Scientist: The target is a bacterial TfoX N-terminal domain-containing protein: MRRPSAARGTLKSMRVTDGFRAFVLEQLSRVKAVRARAMFGGVGLYAGDLFFGIVAADTLYLKVDDSNRARYEAAGMKPFKPYAERAMTMSYYQVPAHVIEDADELAAWARASVRAAERARTQGPVRRRR

The starting nanobody, numbered sequentially, is: DVQLVESGGGSVQAGGSLRLSCAASGRISSFYEMAWFRQAPGKEREFVVAIDVENGETSYADSVKGRFTISVDNAKDTVYLQMNSLKPEDTAVYYCAAIRDDPRTGKPKTYWGLGTQVTVSS

Backbone model:
């Protein structure tokens, strides 16, 4: 049978190649304590214990709040939306290609996303001791 | 390796409730994330809810938000899905899933249950 089971159709649309995963981690090497973990929406990126990014469908997305949204919108970048019914991803935006390709610039954008993740953890609604 | 076994499915009238269980054969604390997916006949499998095992953060599909709740019992190595205000469009086979590093290869591996049928009649 050429088709995988129907059980995997949606997950395969979010596939991340080994090469792209490795490239992203290399480009983020200037950011302290970055690690990747597999997730159902792709690959999650952490700085220490702060979740700040997503890799899905060989595309990098970083956490955005009011402090850093303008630069993404100015570049025409859109929010991450891995599934039509999944609401959790509204605060992550695609990183422009020129930023990903420049490790110094990517590090600056990523550190801003780490700060946004830290703010969200300290100001999240009703999420205590998570 | 680890097995996931769902239970608690069945038939219920619209507006009713069901609670699904997913028992793991190993420690659920070893997983990065656990989730429920569902698949209706002739449709693609779709995301329902996930929970980050380390920090407890949850994410829900819009179609179930406010009606479904995921929870974890670490002592019983079991994940639950409480489904309230059920609608006919919730009719599907529900699958439990989990992700961790495969201890044999060191690479991430997804574990799936065999599924449990939920049928909601109008």
């Amino acid at each position: 049978m050429r088709r995988p089971s129907a059980a995997r159709g949606t997950l395969k649309s979010m596939r991340v190649t080994d090469g792209f995963r490795a490239f992203v981690l290399e480009q983020l090497s200037r950011v302290k304590a970055v690690r990747a973990r597999a997730m159902f929406g792709g690959v999650g990126l952490y700085a220490g214990d702060l979740f700040f990014g997503i890799v899905a469908a060989d595309t990098l997305y970083l956490k955005v709040d009011d402090s850093n949204r303008a630069r993404y919108e100015a570049a025409g970048m859109k929010p991450f939306k891995p599934y039509a019914e999944r609401a959790m991803t509204m605060s992550y935006y695609q990183v422009p290609a020129h930023v990903i390709e420049d490790a110094d610039e990517l590090a600056a954008w990523a550190r801003a996303s780490v700060r946004a993740a830290e703010r969200a953890r300290t100001q999240g609604p009703v999420r205590r001791r998570r | 390796d680890v097995q996931l076994v769902e239970s608690g499915g069945g038939s219920v009238q619209a507006g009713g409730s069901l609670r699904l269980s997913c028992a793991a054969s190993g420690r659920i604390s070893s997983f990065y994330e656990m989730a429920w997916f569902r698949q209706a006949p002739g449709k693609e499998r779709e995301f329902v809810v996930a929970i980050d095992v380390e920090n407890g953060e949850t994410s829900y599909a819009d179609s179930v938000k406010g009606r479904f709740t995921i929870s974890v019992d670490n002592a019983k190595d079991t994940v639950y899905l409480q489904m309230n205000s059920l609608k006919p469009e919730d009719t599907a086979v529900y699958y439990c899933a989990a992700i961790r590093d495969d201890p044999r290869t060191g690479k991430p591996k997804t574990y799936w249950g065999l599924g449990t049928q939920v049928t909601v009649s109008s």

Every structure and binding outcome here is computed, not measured.

I'm deciding whether to order Y32D/A97W, in CDR1 and CDR3. Does it bind better or worse than the start?

Colleague: The start has no reliable pose, so the old residues' contacts are unknown. The prediction is worse. This candidate is also unsettled, leaving no contacts to explain why.

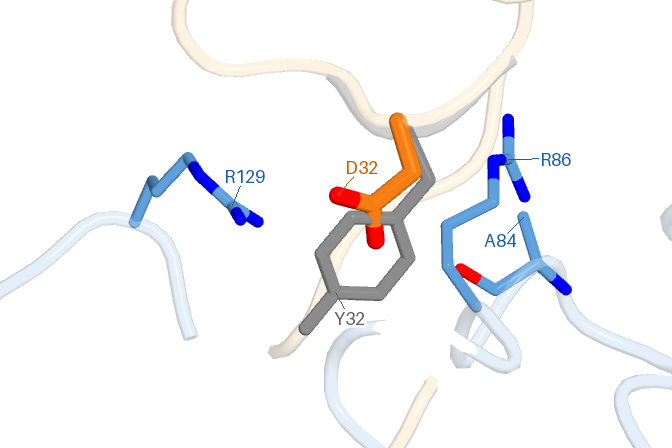
Y32D near target Ala84, Arg86 and Arg129, with the old binder overlaid on the new pose (old side chain gray, new orange, target blue). Only one of the repeated predictions is pictured each time, with dashes for its possible hydrogen bonds; some don't hold up in repeat predictions, and the text doesn't count them.

Scientist: Should Y32D/E54Q, which also alters CDR2, be considered a gain?

Colleague: No, predicted binding is neutral, still without a dependable pose. The start remains the reference.

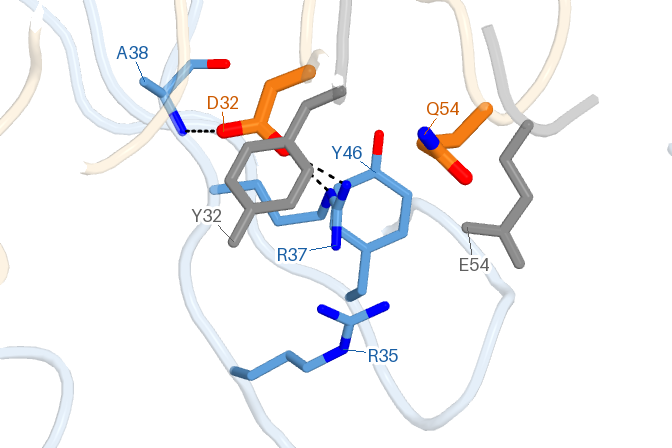
Y32D/E54Q near target Arg35, Arg37, Ala38 and Tyr46.

Scientist: Which way does Y32N alone move binding?

Colleague: Sharply upward in the prediction, and it becomes the reference. A pose emerges, with Asn32 hydrogen-bonding to target Arg37 and the Ala38 backbone. A compact, neutral amide probably suits this strand.

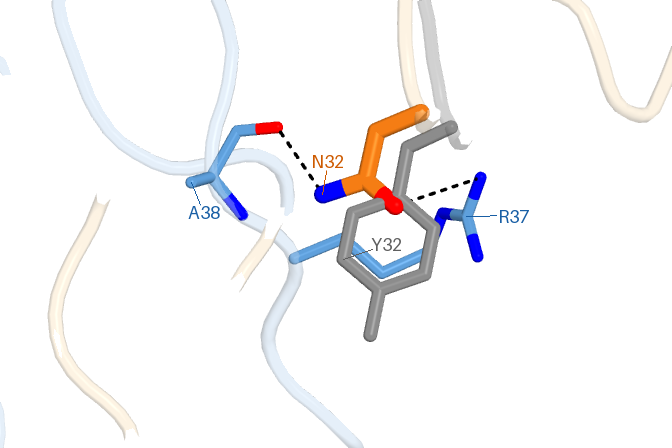
Y32N beside target Arg37 and Ala38.

Scientist: What would you expect from A97E? Binder Ala97 rests against target Phe40.

Colleague: Expect far weaker binding. The pose becomes uncertain, plausibly because a larger, charged group is hard to bury against that ring.

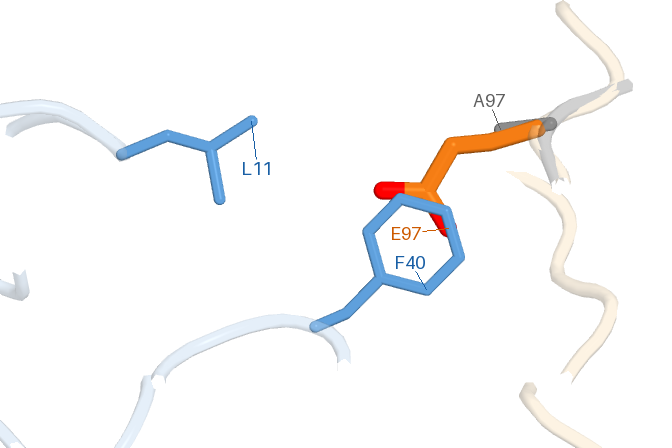
A97E overlaid on the earlier pose, near target Leu11 and Phe40.

Scientist: In CDR3, Asp101 salt-bridges to target Arg21 and hydrogen-bonds to the Ala38 backbone. Is D101P better or worse?

Colleague: Worse; predicted binding drops. The pose shifts and proline holds no steady contact, presumably because its side chain can supply neither interaction.

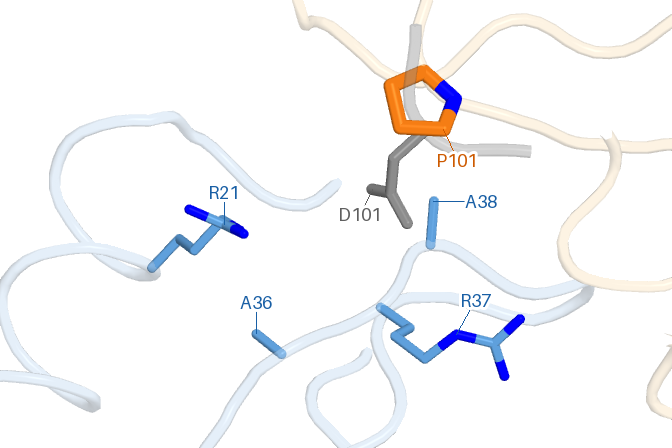
D101P near target Arg21, Ala36, Arg37 and Ala38.

Scientist: Gly106 in CDR3 only grazes target Arg21. Is G106R a gain?

Colleague: No, it is predicted to be neutral. The pose shifts and binder Tyr60 gains a backbone hydrogen bond to target Ala87, but the arginine stays peripheral, which may explain the tolerance.

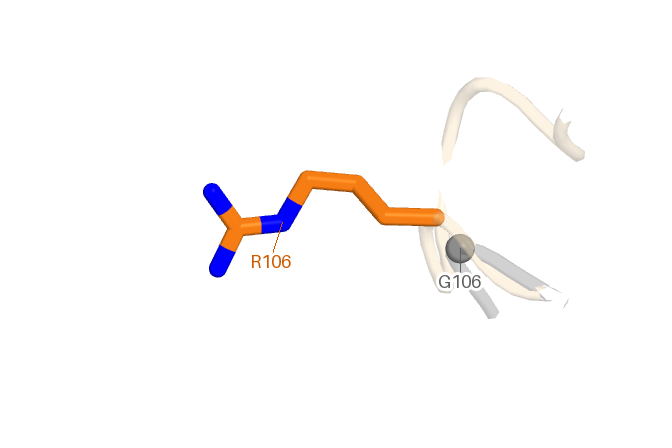
G106R, with no target residue close enough to draw.

Scientist: Glu33 in CDR1 lies against target Met39 and Phe40, hydrogen-bonding to the latter's backbone, while Ala98 in CDR3 brushes Phe40. Which direction for E33I/A98I?

Colleague: Steeply downward in the model, with no trustworthy pose. A lost hydrogen bond or added bulk could be responsible; the substitutions can't be separated.

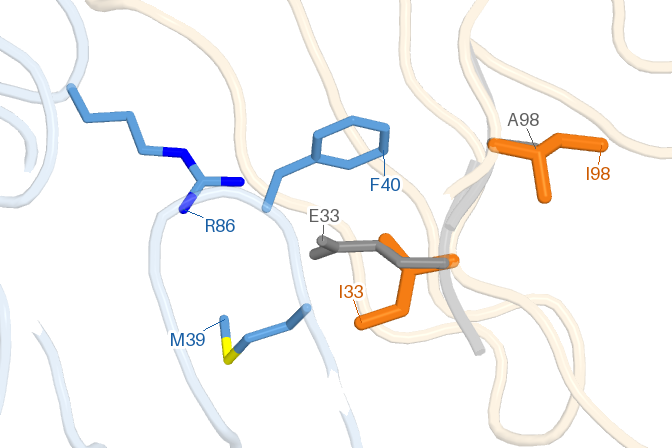
E33I/A98I overlaid on the earlier pose, near target Met39, Phe40 and Arg86.

Scientist: Glu54 in CDR2 forms salt bridges with target Arg35 and Arg37. What should I expect from E54I?

Colleague: Expect stronger binding; this is the new reference. In a shifted pose, Ile54 packs against target Arg37 and Tyr46. Binder Asp52 also packs against Tyr46 and Tyr60 bonds to the Ala87 backbone, though binder Trp112 leaves target Leu11. Nonpolar packing may be worth more here than salt bridges that compete with water.

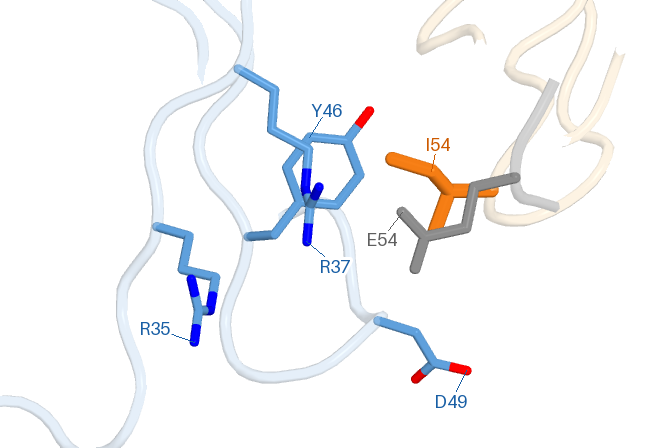
E54I near target Arg35, Arg37, Tyr46 and Asp49.

Scientist: Thr110 in CDR3 leans on target Phe40. Would T110N bind better or worse?

Colleague: Neither, it's predicted to be about the same. Asparagine hardly reaches the ring, suggesting this contact contributes little.

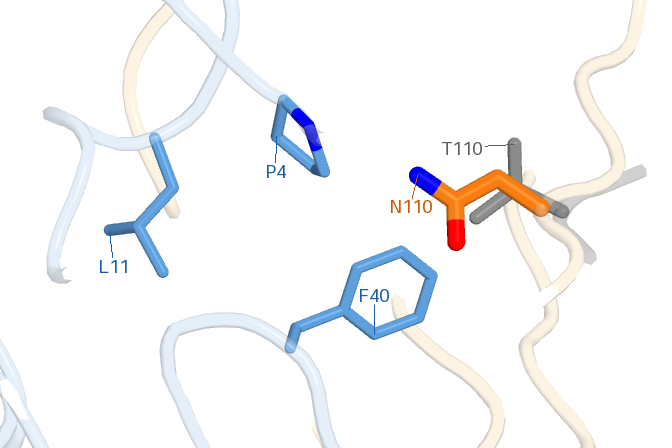
T110N near target Pro4, Leu11 and Phe40.

Scientist: Does N32G/I54Y gain binding? Both old residues touch target Arg37; Asn32 also bonds to the Ala38 backbone, and Ile54 meets Tyr46.

Colleague: No, the predicted loss is large. The pose moves, and both Gly32 and binder Asp101 lack hydrogen bonds to Ala38. Tyr54 keeps isoleucine's partners and adds target Asp49. I suspect the lost strand bonds, but neither substitution is isolated.

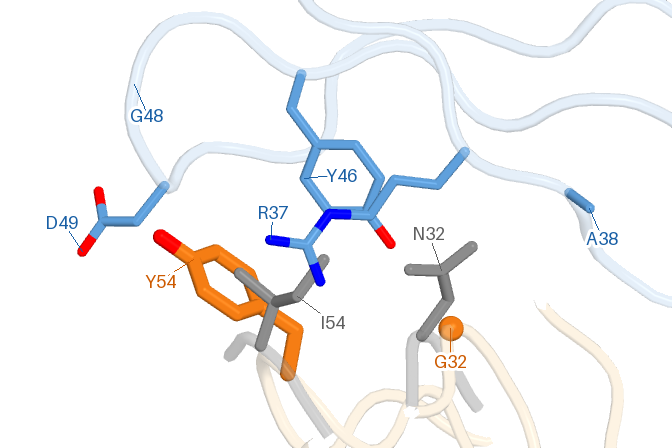
N32G/I54Y near target Arg37, Ala38, Tyr46 and Asp49.

Scientist: In CDR2, Asp52 hydrogen-bonds to target Tyr46 and Ser59 to target Arg86. Which way does D52S/S59D go?

Colleague: Upward: predicted binding improves, making this the reference. Ser52 keeps the Tyr46 bond. Asp59 salt-bridges to Arg86 and hydrogen-bonds to the backbone of target Ala87 and Met88, while binder Tyr60 and Asp62 release Ala87. Binder Asn55 gains a bond to the target's Asp49 backbone. The acid seems well suited to that loop, though the pair shares the credit.

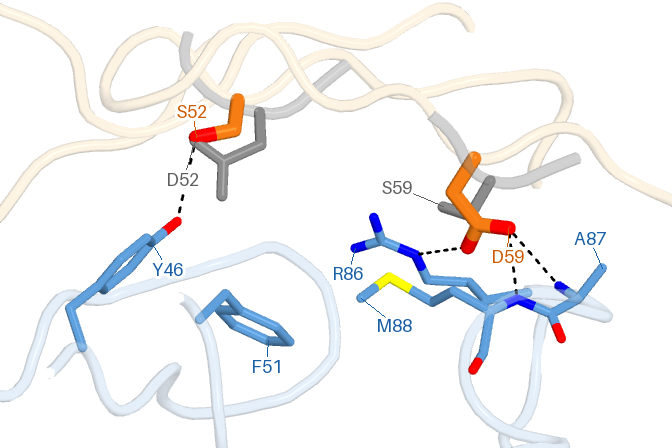
D52S/S59D near target Tyr46, Arg86, Ala87 and Met88.

Scientist: What would you expect if N55Q lengthened that CDR2 residue bonded to Asp49?

Colleague: Expect much weaker binding. Gln55 instead contacts target Leu50 and Phe51, bonding to the latter's backbone. Binder Phe47 gains target Glu85, but Asp101 loses its Arg21 salt bridge and Thr110 leaves Phe40. The extra reach may disturb the wider fit.

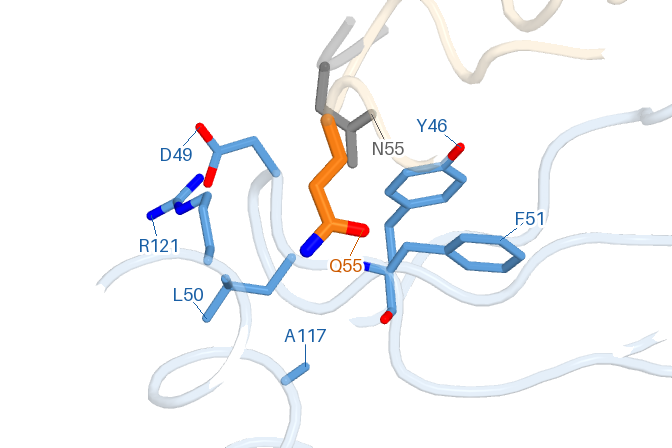
N55Q near target Asp49, Leu50 and Phe51.

Scientist: Is N55R, replacing the same Asp49 partner, better or worse?

Colleague: Worse, by prediction. Rather than pairing with Asp49, arginine bonds to target Tyr46 and lies against Phe51. The binder shifts, regaining Tyr60's backbone bond but losing Ser52's bond to Tyr46 and Asn32's packing on Arg37. Again, length may be the trouble.

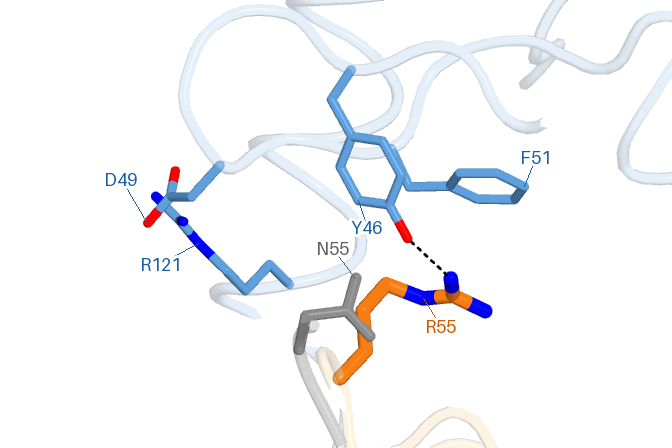
N55R near target Tyr46, Asp49, Phe51 and Arg121.

Scientist: Should N55M count as a gain?

Colleague: No, modelled binding falls heavily. Methionine touches target Asp49 without the hydrogen bond. The pose changes: the framework picks up target Tyr83 and Ala7, while binder Ser52 and Ile54 lose Tyr46. All three replacements suggest this position needs a short, polar side chain.

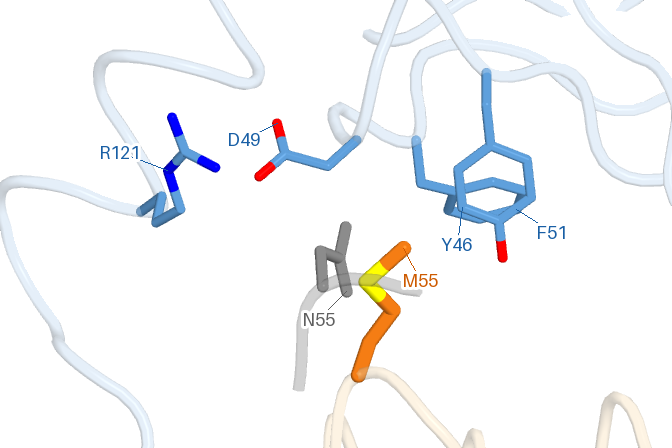
N55M near target Tyr46, Asp49, Phe51 and Arg121.

Scientist: Ile99 in CDR3 packs against target Ala38, Met39 and Phe40. Which direction for I99G?

Colleague: Far downward in the prediction, despite binder Arg45 reaching target Ala7. Glycine only skims Phe40, so it probably leaves a gap and may loosen the loop.

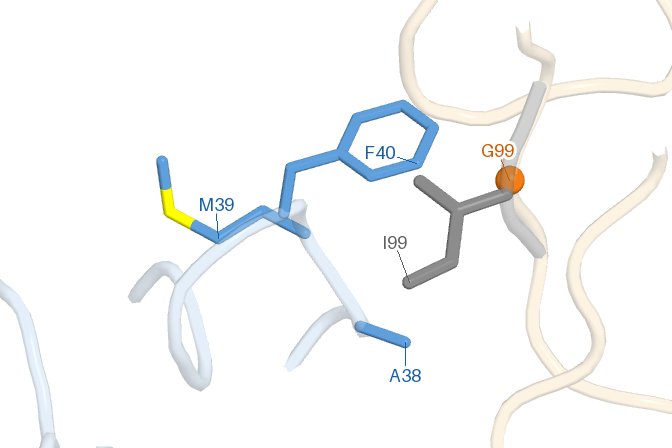
I99G beside target Ala38, Met39 and Phe40.

Scientist: And what about I99Y/G106E, changing that packing residue and the glycine near target Arg21?

Colleague: Expect far weaker binding, with no convincing pose. Tyrosine may be too bulky, but the glutamate could also contribute.

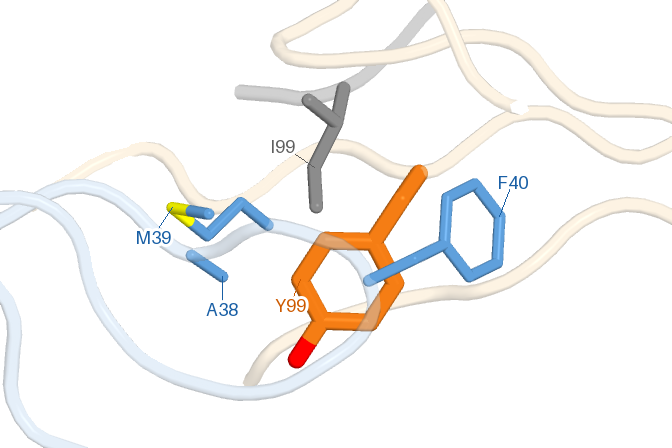
I99Y beside target Ala38, Met39 and Phe40.

Scientist: Would I99A be better or worse than the isoleucine?

Colleague: Neither; predicted binding is about level, so the reference stays. Alanine loses target Ala38 but holds Met39 and Phe40, and binder Trp112 joins in on Phe40. A methyl group apparently supplies enough of what glycine lacks.

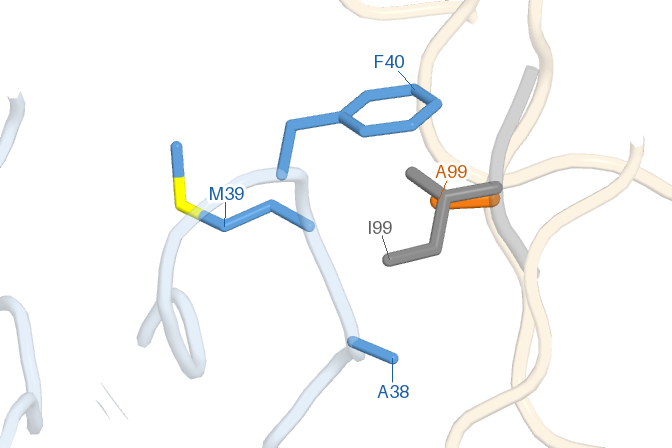
I99A beside target Ala38, Met39 and Phe40.

Scientist: Asp101 still engages target Arg21 and the Ala38 backbone, and packs against Arg37. Is D101Y a gain?

Colleague: No, a large loss is predicted, and the pose becomes unreliable. Like proline, tyrosine removes the carboxylate, and its ring may also crowd the strand.

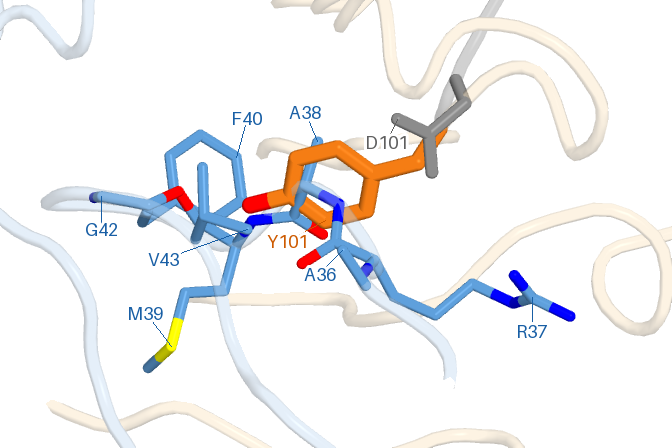
D101Y overlaid on the earlier pose, near target Arg37, Ala38, Met39 and Phe40.

Scientist: Which candidate comes out best overall?

Colleague: Y32N/D52S/E54I/S59D, with a confident modelled interface and far better predicted binding than the start: DVQLVESGGGSVQAGGSLRLSCAASGRISSFNEMAWFRQAPGKEREFVVAISVINGETDYADSVKGRFTISVDNAKDTVYLQMNSLKPEDTAVYYCAAIRDDPRTGKPKTYWGLGTQVTVSS

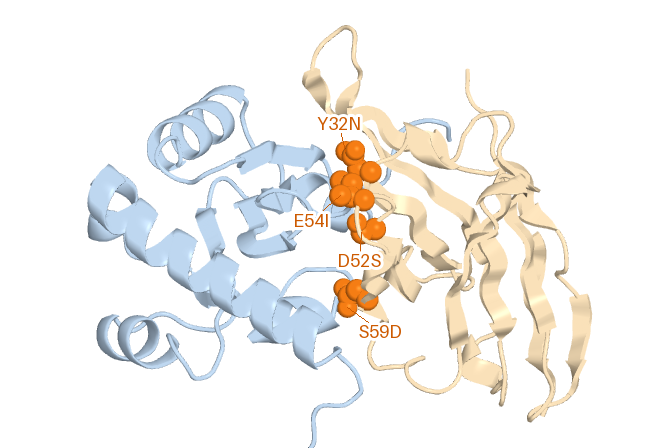
The final complex, with the target pale blue, the binder pale orange and substituted side chains as orange spheres.

Scientist: So what does this target want from a binder?

Colleague: The predictions favor a nonpolar cradle for target Phe40, formed by binder Ala35, Phe37, Ala97 and Ile99, with alanine also acceptable at 99. Around it, they favor Asn32, Glu33 and Asp101 hydrogen-bonding to the target backbone at Ala38 and Phe40, and acids facing its arginines: Asp101 at Arg21, and Glu33 and Asp59 at Arg86.

Charge pairing isn't always preferred, since isoleucine beats glutamate at binder position 54, against target Arg37 and Tyr46. Nearby, the short, polar Ser52 and Asn55 bond to target Tyr46 and the Asp49 backbone.

Binder positions 106 and 110 look more forgiving. The models argue against an acid at 97, glycine at 99, longer side chains at 55 and giving up the aspartate at 101.